Q: What is the target?

A: It is a head-tail joining protein from Pseudomonadota, possibly a single domain of it. The binder is a nanobody, numbered sequentially rather than by an antibody scheme. All structures here are computed, so every effect on binding is a prediction, not a measurement.

Q: The target sequence is: MTVFDAALLTLFADPNLAEDALWRPGGMGAGQAIRVIRVQPQPVVDIGGAKLVQDGTVFDVPAAVAPAIAERDTIEANGQLYRVQAPPMPTMDGRVYRLDVVAI

The starting nanobody is: QVQLVQSGGGLVQAGGSLRLSCAASVRTSSIIFMGWYRQAPGKQRELVADIARKGNTFYADSGKGRFTISRDNAKNTVYLQMNRLKPEDTAVYYCHATISPTDSEEAWGQGTQVTVSS

Here is the predicted structure of the unmutated complex.
Amino acid sequence: MTVFDAALLTLFADPNLAEDALWRPGGMGAGQAIRVIRVQPQPVVDIGGAKLVQDGTVFDVPAAVAPAIAERDTIEANGQLYRVQAPPMPTMDGRVYRLDVVAI
Amino acid sequence: QVQLVQSGGGLVQAGGSLRLSCAASVRTSSIIFMGWYRQAPGKQRELVADIARKGNTFYADSGKGRFTISRDNAKNTVYLQMNRLKPEDTAVYYCHATISPTDSEEAWGQGTQVTVSS
């Protein structure tokens, strides 16, 4: 356990930074309670005379609590259902999965 | 309880096309995920494609670029267009719908055989 590991646990426990969510492997079942941090998407600047807008939502989740999280799983947060649209991206030396999700 | 009625399928030569249909007894606009799985003899059932309530689609690698899923909410029907079929696409295809993920409420169609001859 490193100082970085302890700091990550504290961040995901913070009631103002992280929120409760429900992870359903395969999109089915009662689900597993997890903590996620919502990363705000930024619009992409105008290219070739047309604006490109990034509509995706990004969640970070501790890998230790969702080690098997995968593409096509669902996340329910604040009453909204999302699907993981791409393979989870390991970040922070594999301690965090970054999830590209879409509202469904 | 939701019923899924499949149509389409049958025997086709390699390189050919088939369209599978699946009609639901409820509005398809309210179904969370609807699509197809397939199962070849001796293999596990695997996802082929599905479409989410808001229209997002997902395709397994085995059919990507050859298969297209679409939905007609007026007919409560989902279609799988399968082009450039290969003998390895031979399987029983099952329509599937996720109705309530929290309650594990789902429905399966009866299955239809797709056979692709070389």

Where do they meet?

A: On one side of the site, the binder's CDR1 and CDR2 lie against target Arg72, Arg83 and Ile104, the chain's C-terminal residue. On the other, CDR3 meets target Arg24 and the loop carrying Met28 and Gly29. Each variant is compared with the parent sequence, meaning the best nanobody up to that point.

Q: What does D50A/A52E/F58Y/S104Y do?

A: It is predicted to be strongly deleterious. In the parent, Asp50 forms a salt bridge with target Arg83, Ala52 rests on target Ile104, Phe58 lies against target Glu71 and Arg72, and Ser104 hydrogen-bonds to the target's Gly29 backbone. The variant has no reliable binding mode, so its new contacts are unknown and no one change can be blamed.

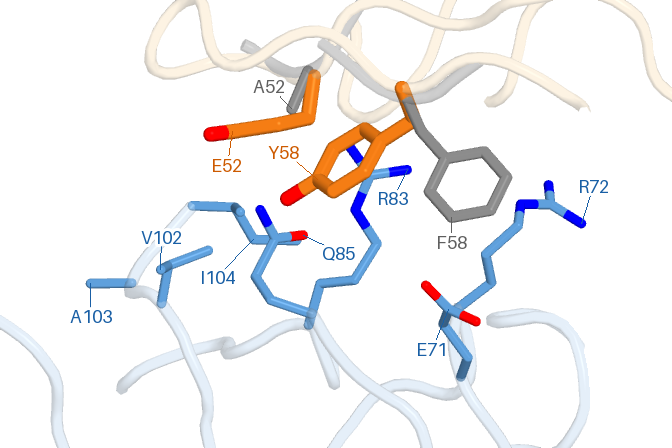
F58Y and A52E near target Arg72, Arg83 and Ile104, with old side chains gray, new ones orange and target residues blue. Only one of the repeated predictions is pictured each time, with dashes for its possible hydrogen bonds; only those that persist from model to model count as bonds in the text.

Q: And D50Q alone?

A: This CDR2 change is predicted to be strongly deleterious, leaving no dependable pose. Glutamine can hydrogen-bond, but it is longer than aspartate and uncharged, so it cannot keep the salt bridge with target Arg83. The inference is that this position needs a short, negatively charged side chain.

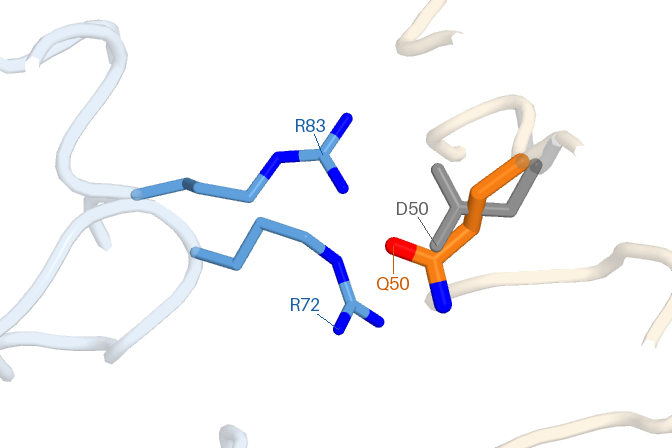
D50Q beside target Arg72 and Arg83.

Q: How does I32V/F33P/T98R/E106F fare?

A: The set is predicted to be severely deleterious, and the complex becomes uncertain. In CDR1, Ile32 grazes the target, while Phe33 covers target Thr74, Arg83 and Ile104. In CDR3, Thr98 and Glu106 flank target Met28. Proline may distort the backbone, and the larger CDR3 residues may crowd that methionine.

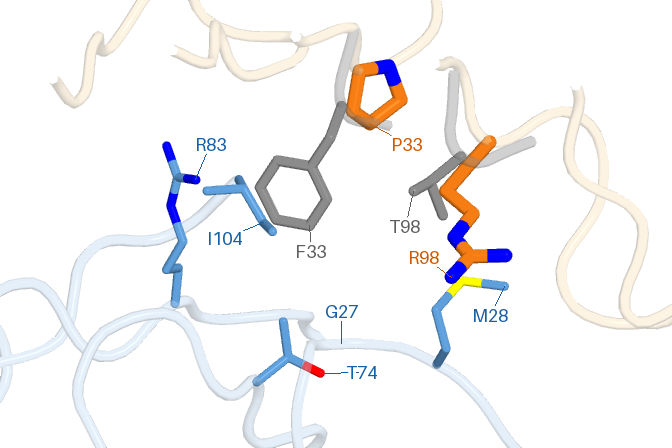
T98R and F33P with target Met28, Thr74, Arg83 and Ile104.

Q: What about F33P/R53E/K54R/T98P?

A: It is predicted to be strongly deleterious, with no credible placement on the target. The parent's Arg53 hydrogen-bonds to the backbone of target Ile104, and Lys54 leans on the same residue. Reversing the charge at 53 could hurt, as could prolines replacing the contacts made by Phe33 and Thr98.

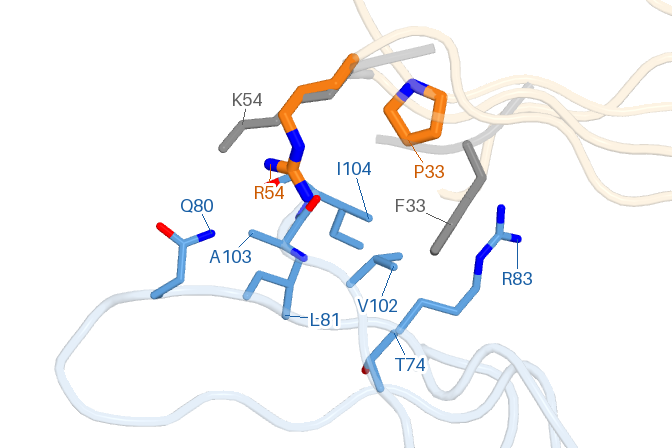
F33P and K54R near target Thr74, Arg83 and Ile104.

Q: What happens with T102I?

A: The effect is predicted to be neutral. Thr102 in CDR3 hydrogen-bonds to target Arg24, whereas isoleucine lacks the hydroxyl and only brushes target Arg24, Gly29 and Ala30. That bond appears dispensable, and the parent stays as it is.

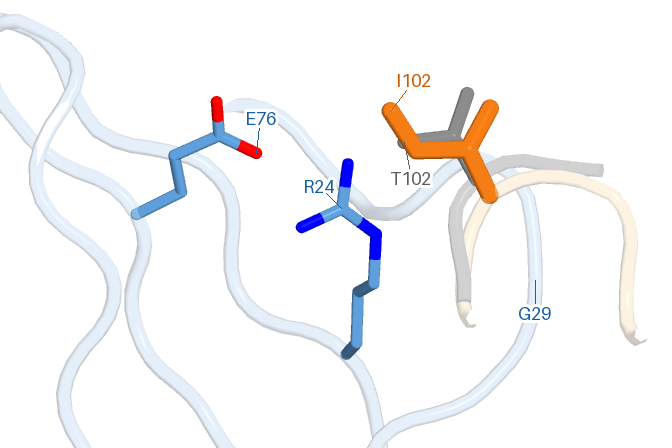
T102I with target Arg24, Gly29 and Glu76.

Q: And A52S/I99V/S100R/S104M?

A: This variant is predicted to be beneficial and becomes the parent sequence. Binder Met104 gives up serine's hydrogen bond to the target's Gly29 backbone and instead nestles against target Met28. Ser52 keeps alanine's contact with target Ile104, positions 99 and 100 make no lasting contact before or after, and Thr102 loses its bond to target Arg24. Nonpolar contact between the methionines is a plausible source of the gain, though it is not isolated.

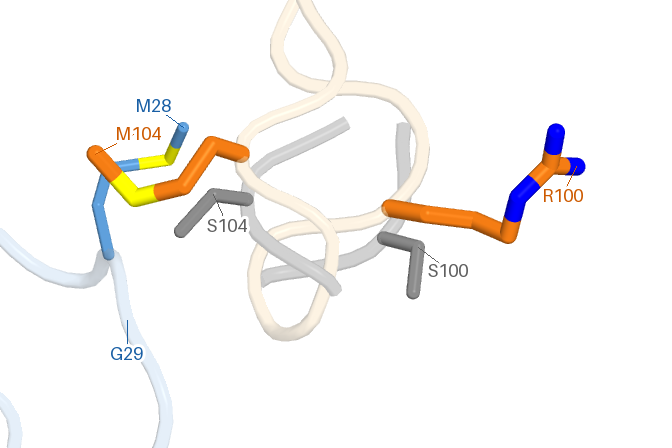
S104M and S100R with target Met28 and Gly29.

Q: What comes of D50I/R53K/N56S/T98A?

A: It is predicted to be strongly deleterious, and no clear pose emerges. Asp50 now pairs with both target Arg72 and Arg83, which isoleucine cannot do. Arg53 is by now marginal, but shortening Asn56 and Thr98 may also cost contact with target Val102 and Met28, respectively.

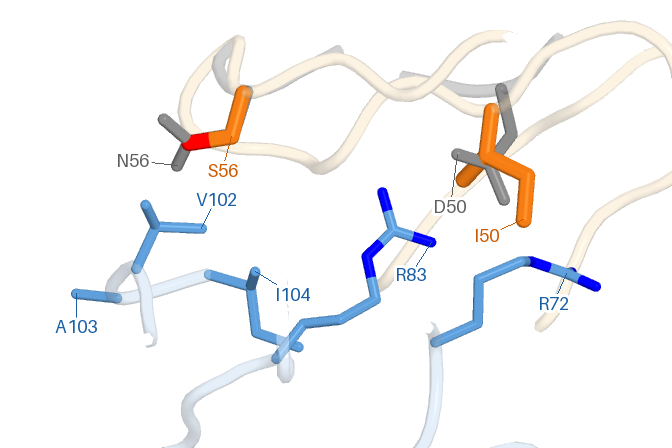
D50I and N56S near target Arg72, Arg83 and Val102.

Q: What does P101L do by itself?

A: It is predicted to be strongly beneficial, and it is carried forward. Pro101 in CDR3 lies against target Met28 and shares a backbone hydrogen bond with target Gly29, yet leucine makes no persistent contact at all. The gains appear elsewhere: binder Arg100 forms a salt bridge with target Glu76, despite nearing the positive Arg24, and binder Asp103 settles against target Gly29. Removing proline's backbone constraint probably lets the loop rearrange, so a residue can matter through the way it positions its neighbors.

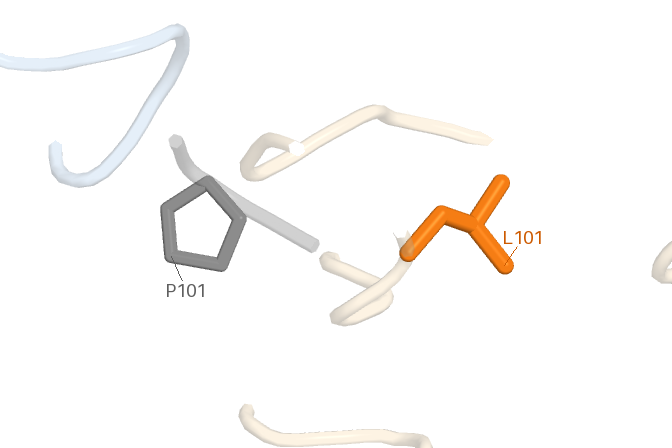
P101L, with no target residue close enough to be drawn.

Q: How about I32Y/D103F/M104A/E106D?

A: Together they are predicted to be severely deleterious, with no trustworthy complex. In this parent, binder Met104 spans target Arg24, Gly27, Met28 and Leu81, and its backbone hydrogen-bonds to Gly29. Alanine is too short for that reach. The other changes also alter contacts: Ile32 with target Leu81, Asp103 with target Gly29 and Ala30, and Glu106 with target Met28.

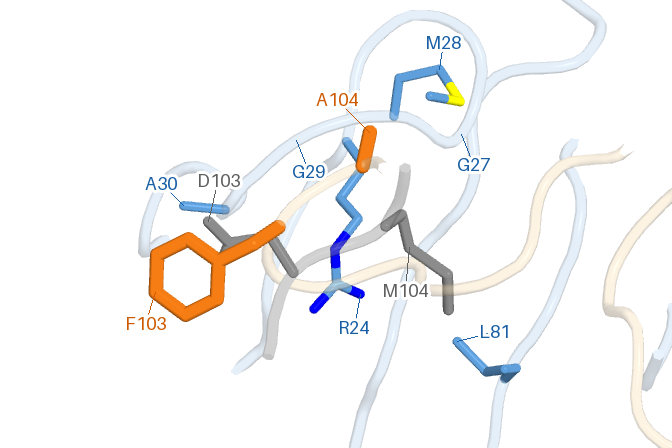
M104A and D103F with target Arg24, Met28, Gly29 and Ala30.

Q: And I32W/D50Q/R100N/D103Q?

A: The combination is predicted to be strongly deleterious and yields no settled pose. It removes the charges that link Asp50 to target Arg72 and Arg83, and Arg100 to target Glu76. Since D50Q is damaging alone in an earlier parent, little can be concluded about the other changes.

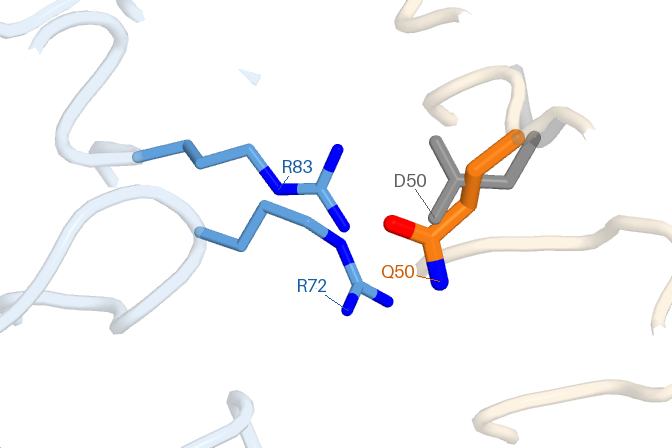
D50Q next to target Arg72 and Arg83.

Q: What is the result of S52D/R53K/R100I/D103Y?

A: It is predicted to be highly deleterious, leaving the binder's placement unresolved. Ile100 cannot keep arginine's salt bridge with target Glu76, and tyrosine may fit poorly where Asp103 meets target Gly29 and Ala30. Asp52 would also bring charge beside the nonpolar side chain of target Ile104.

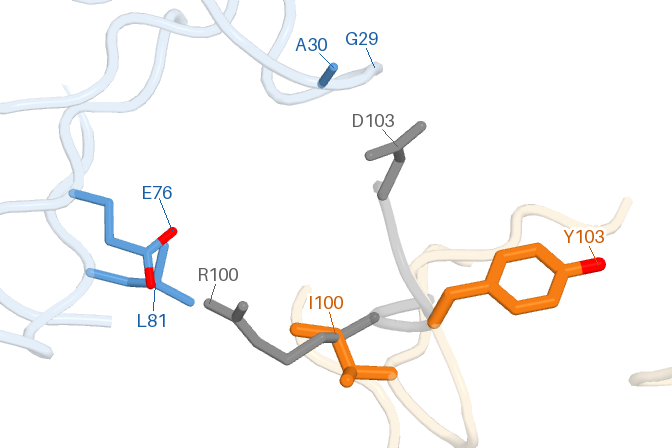
D103Y and R100I with target Gly29, Ala30 and Glu76.

Q: What about R53I/N56W/F58W/M104E?

A: This set is predicted to be strongly deleterious, without a convincing pose. Arg53 and Asn56 only skim the target, but Phe58 rests on target Glu71 and Arg72, and two tryptophans may crowd CDR2. Glutamate may also be a poor substitute for the binder methionine lying against target Met28 and Leu81.

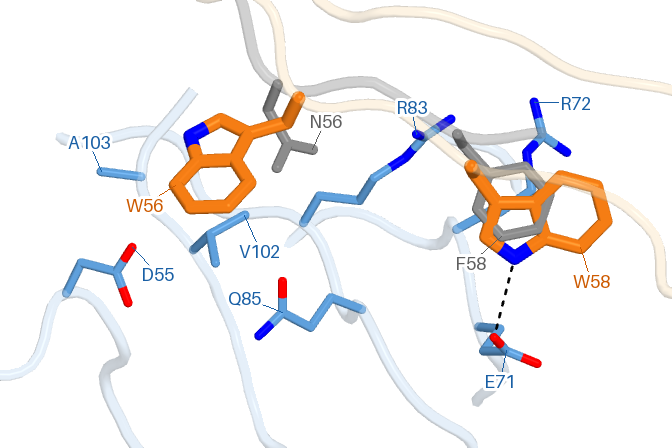
F58W and N56W near target Glu71, Arg72, Arg83 and Val102.

Q: And D50G/S52G/N56D/D103F?

A: These are predicted to be severely deleterious, and no reliable complex forms in the model. The glycines remove Asp50's salt bridges and the Ser52 side chain beside target Ile104, while Phe103 adds bulk at target Gly29 and Ala30. The result fits a need for Asp50 without isolating it.

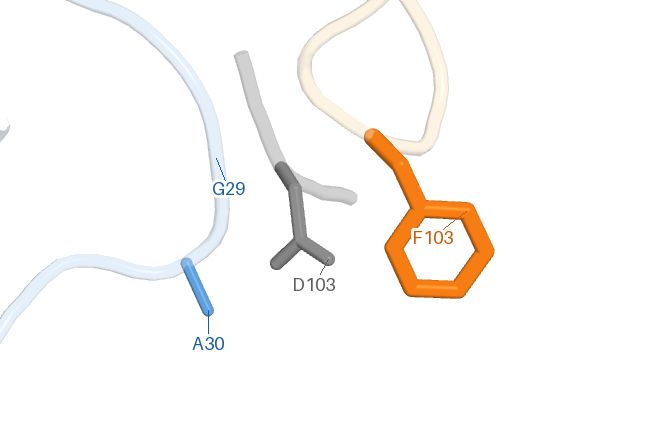
D103F beside target Gly29 and Ala30.

Q: How does S52R/F58V/R100N/E105L turn out?

A: It is predicted to be strongly deleterious, with its binding mode in doubt. Arg52 would put a long, positive side chain where serine meets target Ile104, and Asn100 gives up the ion pair with target Glu76. Val58 offers target Arg72 less surface than phenylalanine, while Glu105 has only a faint contact with target Met28 to lose.

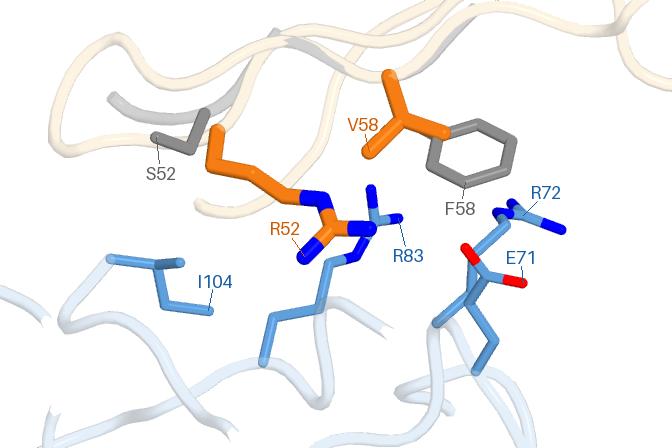
S52R and F58V with target Glu71, Arg72, Arg83 and Ile104.

Q: What does F33V/K54R/N56V/F58D do?

A: It is predicted to be beneficial, and this variant becomes the parent sequence. Asp58 replaces ring packing with a salt bridge to target Arg72. Arg54 reaches target Ala103 as well as Ile104, and Val56 sits against target Val102, which asparagine only skims. In exchange, Val33 keeps little of phenylalanine's contact, and framework Tyr37 loses a hydrogen bond to target Arg72. Better matching of charge and nonpolar surface probably outweighs those losses, but the credit belongs to the set.

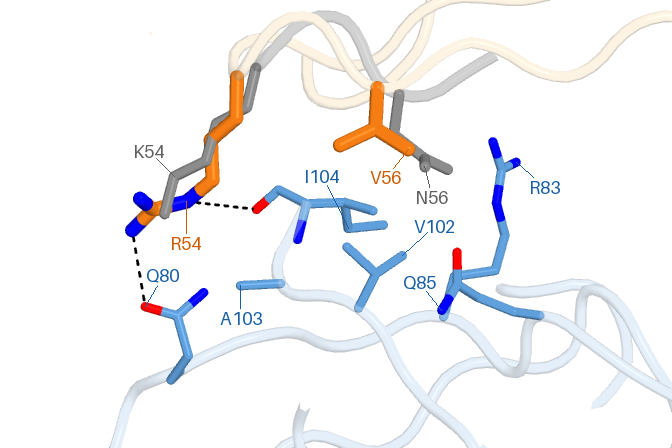
K54R and N56V with target Val102, Ala103 and Ile104.

Q: And I32V alone?

A: It is predicted to be neutral and is not kept. Ile32 in CDR1 rests against target Leu81 and Ile104, while valine, one carbon smaller, only just reaches them. A snug fit here seems to add little.

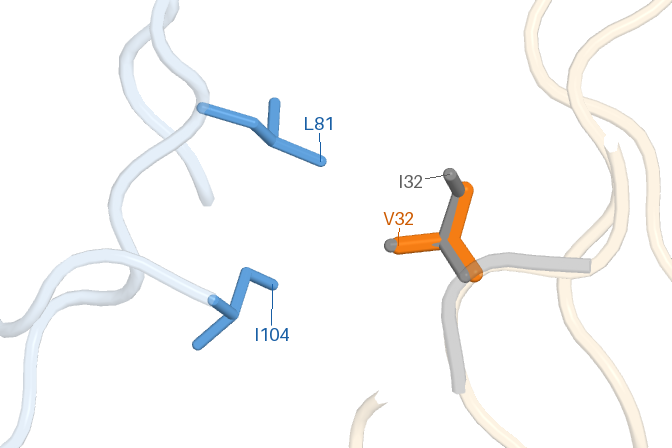
I32V with target Leu81 and Ile104.

Q: What happens with V33F/M34L/S52A/E105T?

A: The variant is predicted to be strongly deleterious, with no dependable pose. Phe33 and Ala52 restore starting residues that once lay against target Ile104, Met34 has no regular target contact, and Glu105 merely grazes target Met28. These contacts do not explain so large a drop.

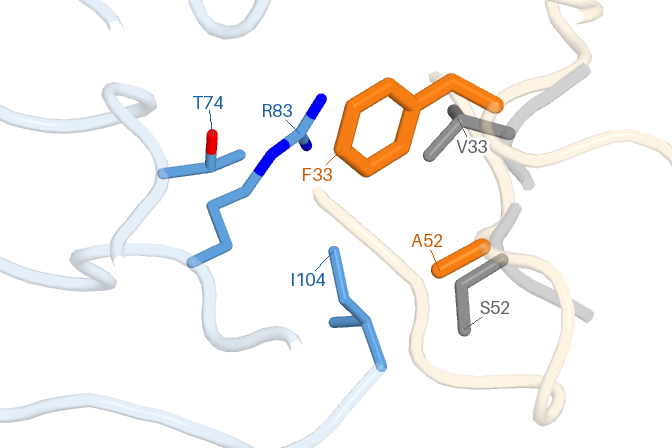
V33F and S52A near target Thr74, Arg83 and Ile104.

Q: What about S29G?

A: This change is predicted to be neutral. Neither serine nor glycine at this CDR1 position stays in contact with the target, and the parent is retained.

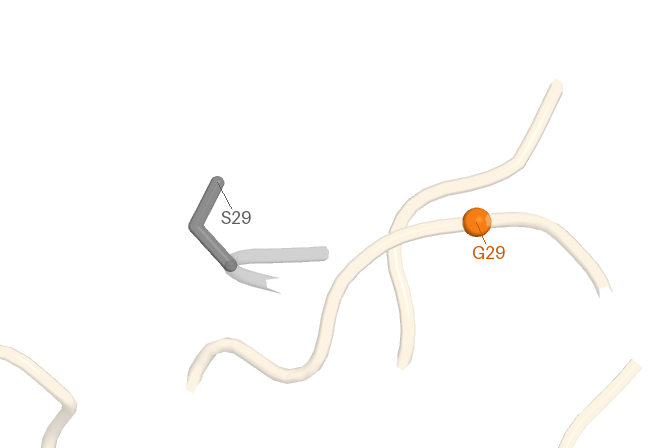
S29G, with no target residue near enough to show.

Q: And S52R/R54I/D58E/M104R?

A: It is predicted to be severely deleterious, and the pose becomes unreliable. Arginine replacing binder Met104 would bring positive charge near target Arg24, and Arg52 may crowd target Ile104. Ile54 lacks arginine's reach toward target Ala103, while Glu58 keeps the charge facing target Arg72 but changes its spacing. Their separate effects are unknown.

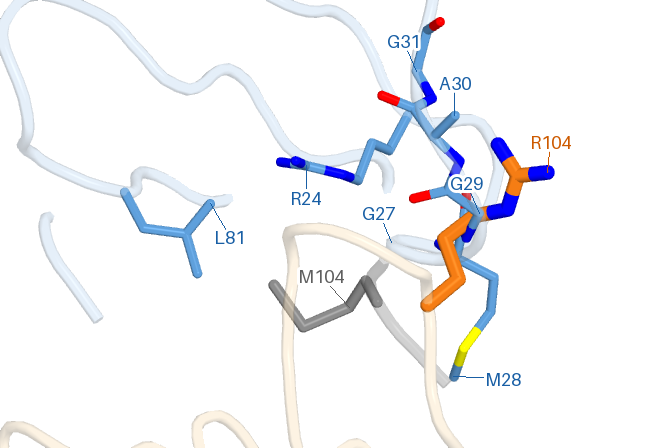
M104R with target Arg24, Gly27, Met28 and Gly29.

Q: Which design is best overall?

A: It combines A52S/I99V/S100R/S104M, P101L and F33V/K54R/N56V/F58D. It is predicted to be a large improvement on the start, with a confidently modeled interface.

Its sequence is: QVQLVQSGGGLVQAGGSLRLSCAASVRTSSIIVMGWYRQAPGKQRELVADISRRGVTDYADSGKGRFTISRDNAKNTVYLQMNRLKPEDTAVYYCHATVRLTDMEEAWGQGTQVTVSS

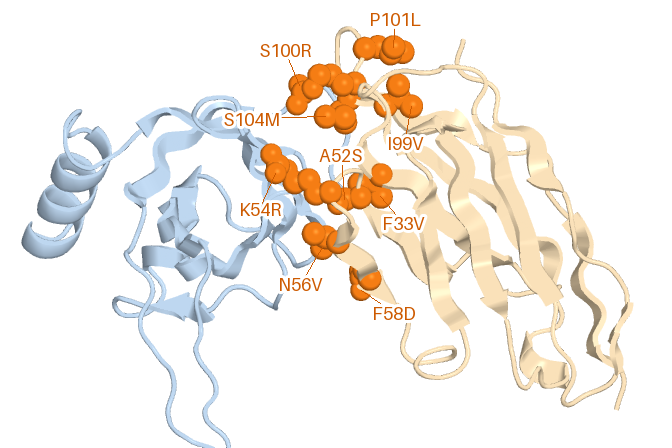
The whole final complex, with the target pale blue, the binder pale orange and side chains that differ from the start as orange spheres.

Q: What does this target want from a binder?

A: The predictions favor short acidic side chains facing target Arg72 and Arg83. Binder Asp50 has the clearest support, and Asp58 joins it at Arg72. Along the target's C-terminus, they favor a small residue at binder position 52 and a long arginine at 54 against Ile104, with nonpolar Val56 against target Val102.

In CDR3, they favor leucine over proline at 101, apparently so that Arg100 can pair with target Glu76 and Asp103 can lie along target Gly29 and Ala30. The binder's flexible, nonpolar Met104 fits against target Met28, with Thr98 and Glu106 alongside.

Above all, the predictions argue against removing the charge at binder position 50. They also disfavor charged residues at 52 or 104, aromatic rings at 103 and loss of Arg100, though those cautions come only from combined changes.